# An antibody Fv against ClpS, mutation by mutation

The target was ClpS, the ATP-dependent Clp protease adapter protein. All structures and binding outcomes described here were computed rather than measured.

Target sequence: MSQKTVHDQDNALLLETGNTKVAPPPRYQVLLLNDDYTPMDFVIVVLQQFFAMDLKKATQVMLHVHTRGCGVCGFYTREVAESKVAQVNEFSRIHQHPLLCTMKQA

Starting Fv: VH: QVQLVQSGAEVKKPGASVKVSCKAFGYTFTDDIMHWVRQAPGQGLEWVGWINPESGRTNYAQKFQGRVTMTRDTSISTAYMELSRLRSDDTAVYYCARTIDDPYFDAVFKYWGQGTMVTVSS VL: DIQMTQSPSSVSASVGDRVTIACRASQSSVGLANWYQQRPGKAPQLLIYATDDLHSGVPSRFSGSGSGTDFTLTINSLQPEDFATYYCQQLYGDEYTFGGGTKLEIK

Residues are numbered sequentially along each chain, not by an antibody scheme.

The starting Fv sat on a mostly helical surface. Heavy-chain Asp31, Asp32, Ile33, Trp50, Asn52 and Asp106 gathered around target Thr67 and Arg68, while heavy-chain Arg57 paired with target Asp36. Light-chain Asp52 and Asp53 formed salt bridges with target Lys56, and light-chain Val30, Leu32 and Leu91 rested against a patch that included target Ile44, Thr59 and Leu63.

Each candidate was made from, and compared with, the best design so far, called the incumbent.

## 1. Light-chain Asp94→Tyr

Asp94→Tyr was predicted to improve binding greatly, and this candidate became the incumbent. In CDR-L3, the aspartate had leaned only on target His66, whereas the tyrosine also reached Pro39, Met40 and Met62. A broad ring probably suited that largely nonpolar patch better than a short carboxylate. The pose shifted too, bringing heavy-chain Trp50 against target His66 and light-chain Val30 against target Met40.

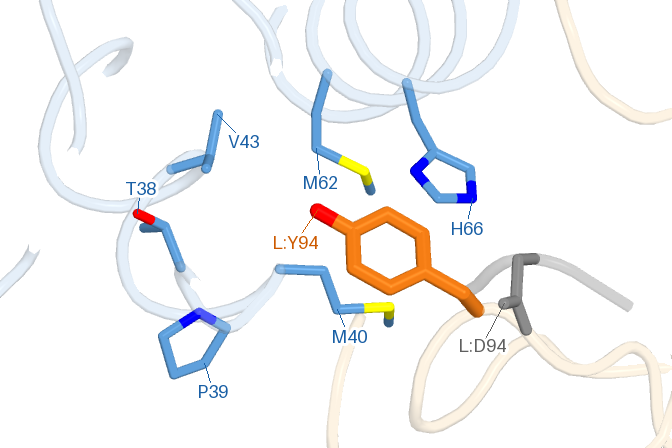
Light-chain Asp94→Tyr near target Pro39, Met40, Met62 and His66, with the old side chain gray, the new one orange and target residues blue. Here and below, any dashes link polar atoms that lie close in one sampled model; only those that persist from model to model count as bonds in the text.

## 2. Heavy-chain Ala107→Gly

Ala107→Gly left predicted binding about the same, so the incumbent stayed. This CDR-H3 position only grazed target Leu63 with or without its methyl group, which apparently contributed little.

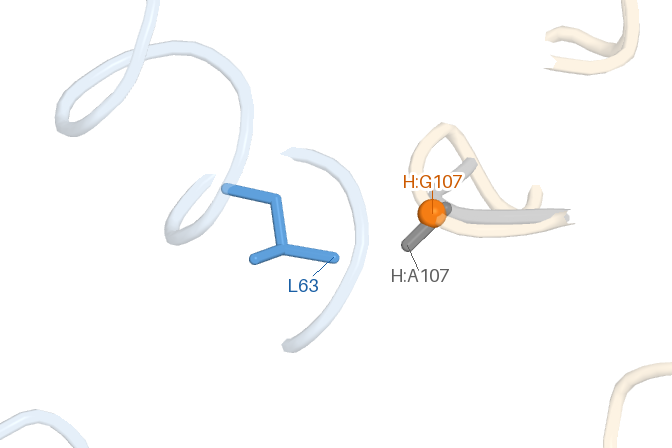
Heavy-chain Ala107→Gly beside target Leu63.

## 3. Heavy-chain Asp32→Phe + Ala107→Gly

Asp32→Phe + Ala107→Gly came out ahead in the prediction, and both mutations were carried forward. In the incumbent, Asp32 of CDR-H1 had already lost its starting salt bridge and merely brushed target Arg68, as did the phenylalanine. Nearby, heavy-chain Asp106 gained a hydrogen bond and packing with target Thr67. Since the glycine alone had been neutral, the gain presumably came from position 32 or the combination, though neither residue's own contacts explained it.

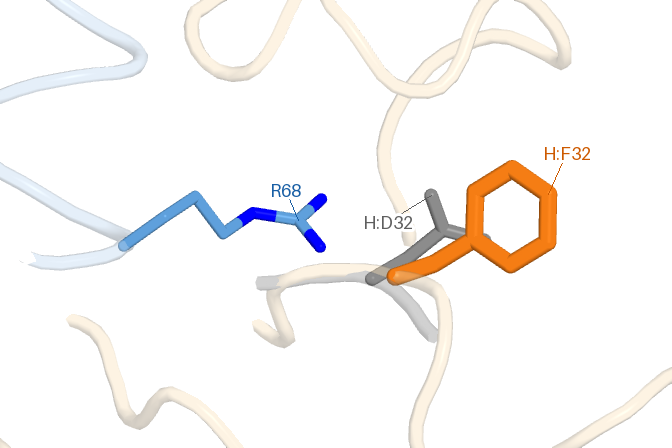
Heavy-chain Asp32→Phe beside target Arg68.

## 4. Light-chain Asp53→Lys

Asp53→Lys was predicted to impair binding severely and was dropped. The CDR-L2 aspartate had formed a salt bridge with target Lys56, while the lysine found no stable partner. Reversing the charge removed an attraction and may have added repulsion. Light-chain Ala50 also lost its contact with that target lysine.

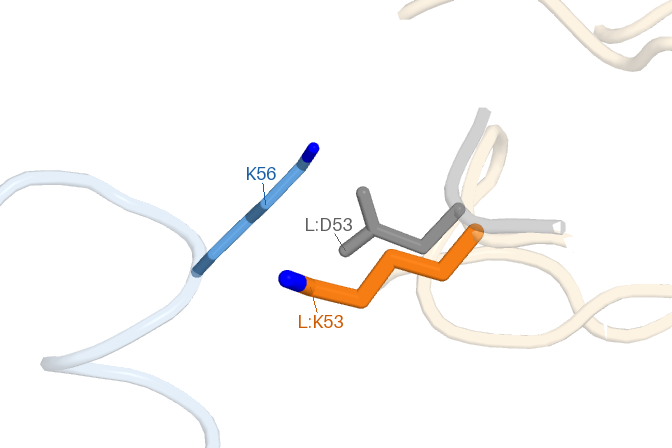
Light-chain Asp53→Lys with target Lys56.

## 5. Heavy-chain Tyr104→Phe

With Tyr104→Phe, the candidate came out level in the prediction and was not kept. The CDR-H3 ring still lay against target Gln60 and His64 and now met Val61 as well, so the hydroxyl seemed dispensable.

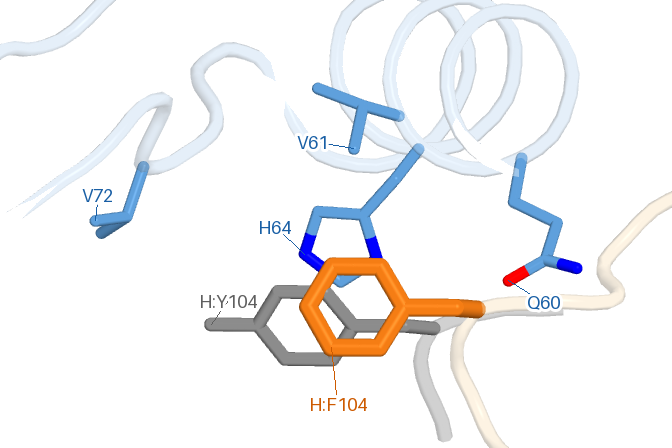
Heavy-chain Tyr104→Phe among target Gln60, Val61, His64 and Val72.

## 6. Heavy-chain Asn52→Asp + Asp102→Phe

The pair Asn52→Asp + Asp102→Phe came out behind in the prediction. In CDR-H2, position 52 traded its hydrogen bond to the backbone of target Thr67 for packing and a salt bridge with Arg68. That arginine also paired with heavy-chain Glu54 but lost its bridge to heavy-chain Asp106. In CDR-H3, position 102 went from a glancing touch on target Gln60 to no lasting contact. The new salt bridges apparently did not repay the losses, although neither mutation could be blamed alone.

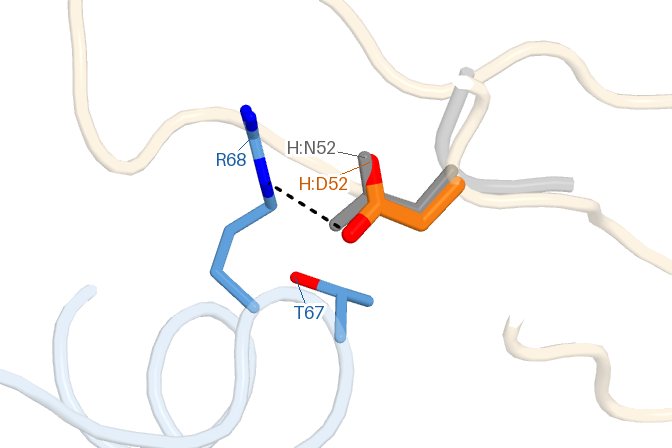
Heavy-chain Asn52→Asp next to target Thr67 and Arg68.

## 7. Heavy-chain Phe32→Tyr

Predicted binding was essentially unchanged by Phe32→Tyr, and phenylalanine stayed. Both rings only skimmed target Arg68, leaving the added hydroxyl with no evident role.

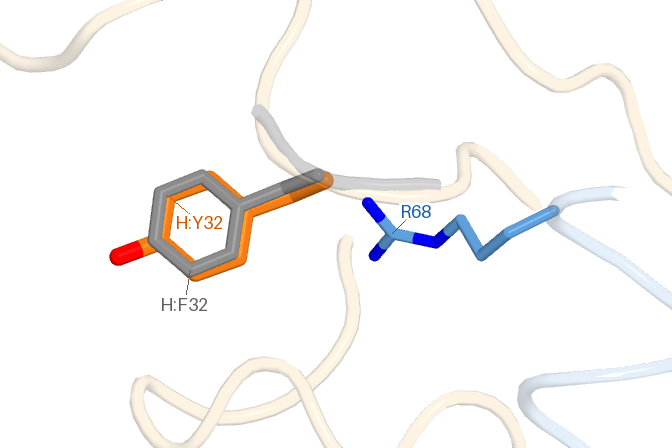
Heavy-chain Phe32→Tyr near target Arg68.

## 8. Light-chain Tyr92→Trp

Tyr92→Trp made no appreciable difference to the prediction and was set aside. This CDR-L3 side chain scarcely reached target Met40, and the larger indole engaged it no further.

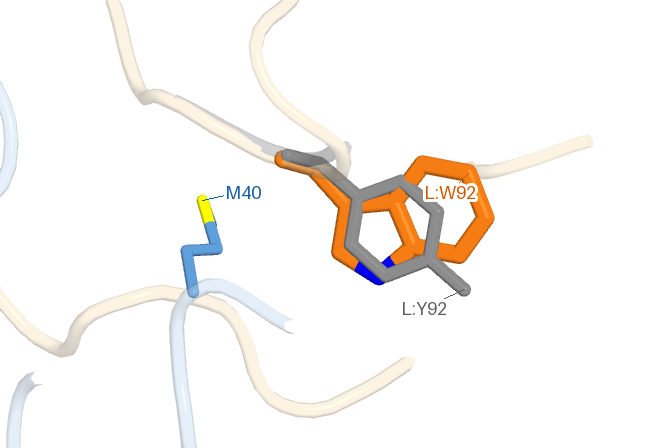
Light-chain Tyr92→Trp beside target Met40.

## 9. Heavy-chain Phe32→Gln + light-chain Tyr92→Met

Phe32→Gln + Tyr92→Met came out about even with the incumbent, which remained. As before, heavy-chain position 32 was marginal to target Arg68, and light-chain position 92 to target Met40. Some packing was lost elsewhere, on target His66 and Met40, without a clear predicted cost. Neither position appeared to need an aromatic ring.

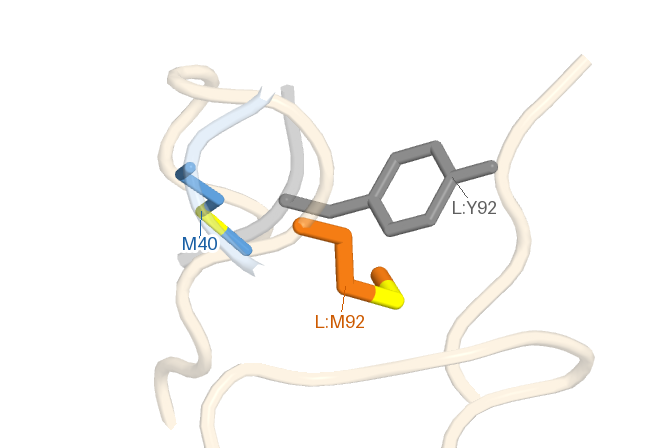
Light-chain Tyr92→Met beside target Met40.

## 10. Heavy-chain Phe32→Leu

Phe32→Leu was neutral in the prediction and was not adopted. Leucine, too, hardly touched target Arg68. With such different uncharged side chains performing alike, the gain in candidate 3 may have owed more to removing aspartate than to adding phenylalanine.

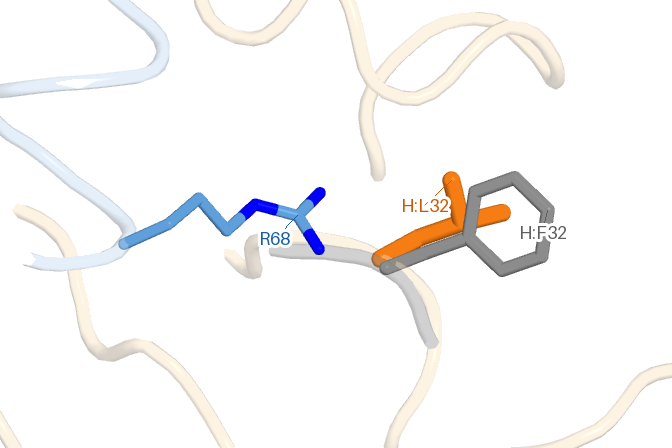
Heavy-chain Phe32→Leu near target Arg68.

## 11. Light-chain Leu32→Glu

Leu32→Glu was predicted to impair binding, so the leucine was retained. From CDR-L1 it had nestled against target Leu55, Lys56 and Thr59, of which glutamate kept only Thr59. An acid might seem a natural partner for that lysine, but no salt bridge formed. The position probably served to cover nonpolar surface, a job for which a carboxylate is poorly suited.

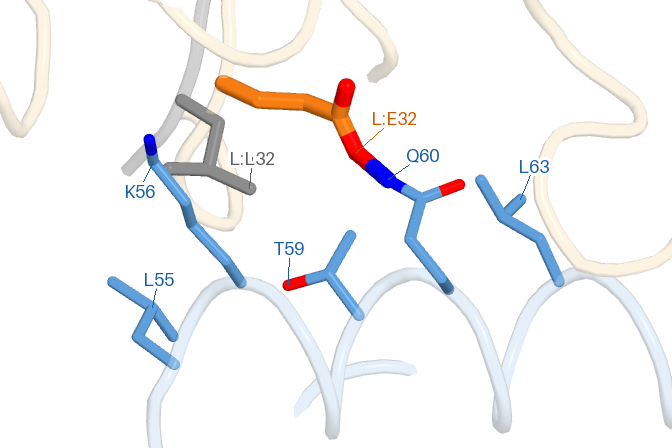
Light-chain Leu32→Glu facing target Leu55, Lys56, Thr59, Gln60 and Leu63.

## 12. Light-chain Tyr96→Phe

Tyr96→Phe was predicted to improve binding and joined the incumbent. The CDR-L3 tyrosine had only grazed target Leu63, whereas phenylalanine packed against it. Heavy-chain Phe105 also gained contact with target Thr59 and Leu63, and light-chain Tyr94 added a hydrogen bond to the backbone of target Thr38. Removing the hydroxyl plausibly let the ring settle on the leucine without burying a polar group.

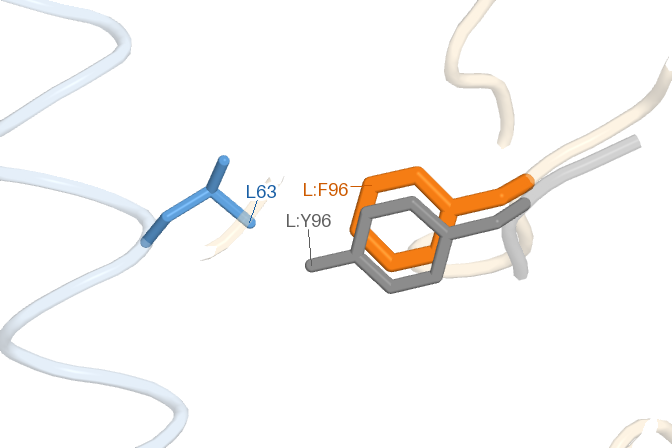
Light-chain Tyr96→Phe with target Leu63.

## 13. Light-chain Gly93→Gln

The prediction hardly moved with Gly93→Gln, and glycine stayed. Even with a side chain, this CDR-L3 position remained at the fringe of target Met40.

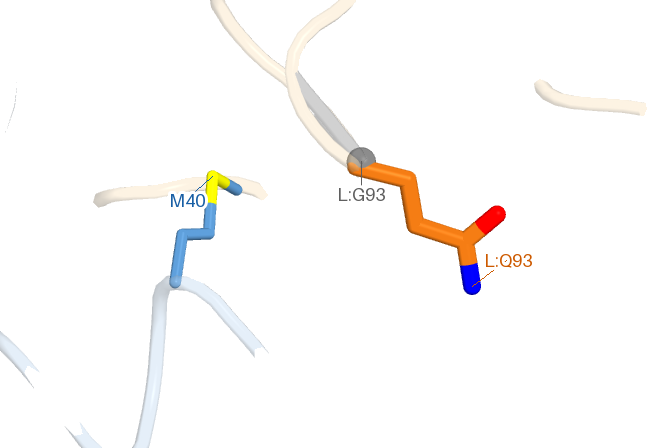
Light-chain Gly93→Gln near target Met40.

## 14. Heavy-chain Asp106→Arg + Gly107→Phe

Asp106→Arg + Gly107→Phe came out far behind in the prediction. The aspartate had hydrogen-bonded to target Thr67 and formed a salt bridge with Arg68. Arginine instead lay against target Leu63 and His64, hydrogen-bonding to the latter, and brought its positive charge close to Arg68. The new phenylalanine also rested on target Leu63. Charge reversal was a likely cause, but replacing a flexible glycine with a bulky ring could also have disturbed CDR-H3, and the effects were not separated.

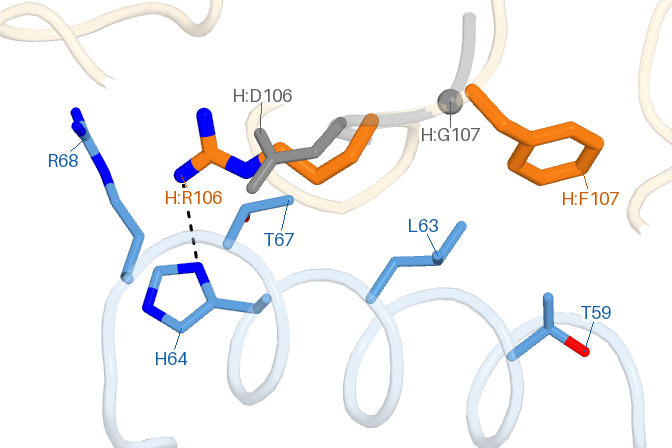
Heavy-chain Asp106→Arg + Gly107→Phe among target Thr59, Leu63, His64, Thr67 and Arg68.

## 15. Heavy-chain Asn52→Leu + light-chain Gly93→Met

Together, Asn52→Leu + Gly93→Met were predicted to impair binding, and neither was kept. Leucine leaned on target Arg68 but could not reproduce the asparagine's hydrogen bond to the Thr67 backbone. Methionine, like the glycine before it, only brushed target Met40. Both candidates that replaced heavy-chain Asn52 lost this bond and fell behind, suggesting that it mattered, though each carried a second mutation.

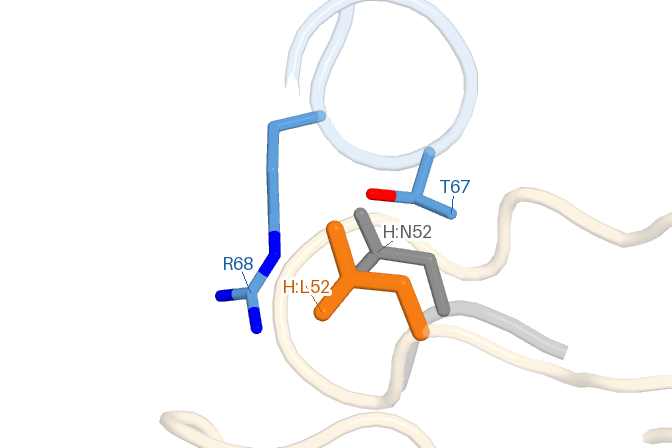
Heavy-chain Asn52→Leu next to target Thr67 and Arg68.

## 16. Heavy-chain Ile33→Thr

Ile33→Thr came out far behind the incumbent in the prediction. The CDR-H1 isoleucine had packed against target Thr67 and Arg68, which the smaller, more polar threonine scarcely reached. Target Arg68 gained hydrogen bonds to heavy-chain Thr30 and Asn52 while losing the one to the heavy-chain Asp31 backbone. The isoleucine had probably provided a nonpolar support that held the arginine in place.

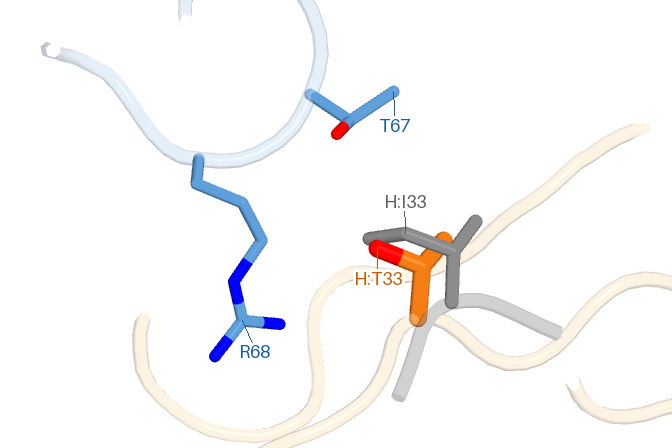
Heavy-chain Ile33→Thr beside target Thr67 and Arg68.

## What ClpS wants from a binder

The best design overall was candidate 12, which came out far ahead of the start in the prediction. It carried heavy-chain Asp32→Phe + Ala107→Gly and light-chain Asp94→Tyr + Tyr96→Phe, and its interface was modelled with confidence.

Final Fv: VH: QVQLVQSGAEVKKPGASVKVSCKAFGYTFTDFIMHWVRQAPGQGLEWVGWINPESGRTNYAQKFQGRVTMTRDTSISTAYMELSRLRSDDTAVYYCARTIDDPYFDGVFKYWGQGTMVTVSS VL: DIQMTQSPSSVSASVGDRVTIACRASQSSVGLANWYQQRPGKAPQLLIYATDDLHSGVPSRFSGSGSGTDFTLTINSLQPEDFATYYCQQLYGYEFTFGGGTKLEIK

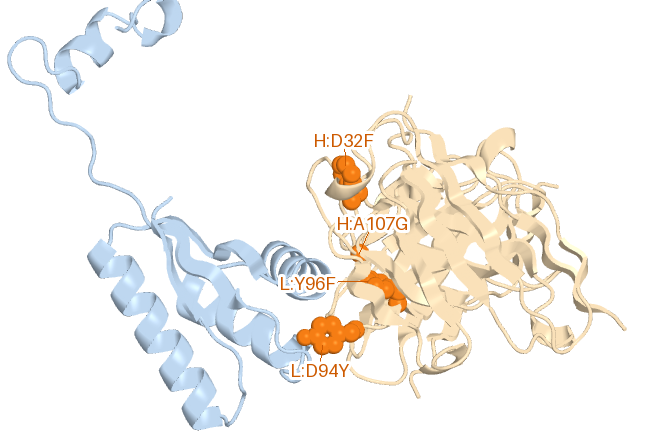
The whole final complex, with ClpS pale blue, the Fv pale orange and side chains that differ from the start as orange spheres.

On the target's nonpolar surface, the predictions favored aromatic or aliphatic light-chain residues: Tyr94 against target Pro39, Met40, Met62 and His66, Phe96 against target Leu63, and Leu32 against target Leu55, Lys56 and Thr59.

Around its basic residues, they favored well-placed acids, with light-chain Asp52 and Asp53 at target Lys56 and heavy-chain Asp106 at target Arg68. Target Thr67 and Arg68 were also best served by the hydrophobic bulk of heavy-chain Ile33 and, less certainly, by a hydrogen-bond donor such as heavy-chain Asn52.

The margins were more forgiving. Heavy-chain position 32 accepted varied uncharged residues, heavy-chain 104 took either ring tried, and changes confined to light-chain 92 or 93 mattered little. The predictions argued against putting positive charge beside target Lys56 or Arg68, placing carboxylates on the nonpolar patches, or swapping a well-packed hydrophobic side chain for a smaller polar one.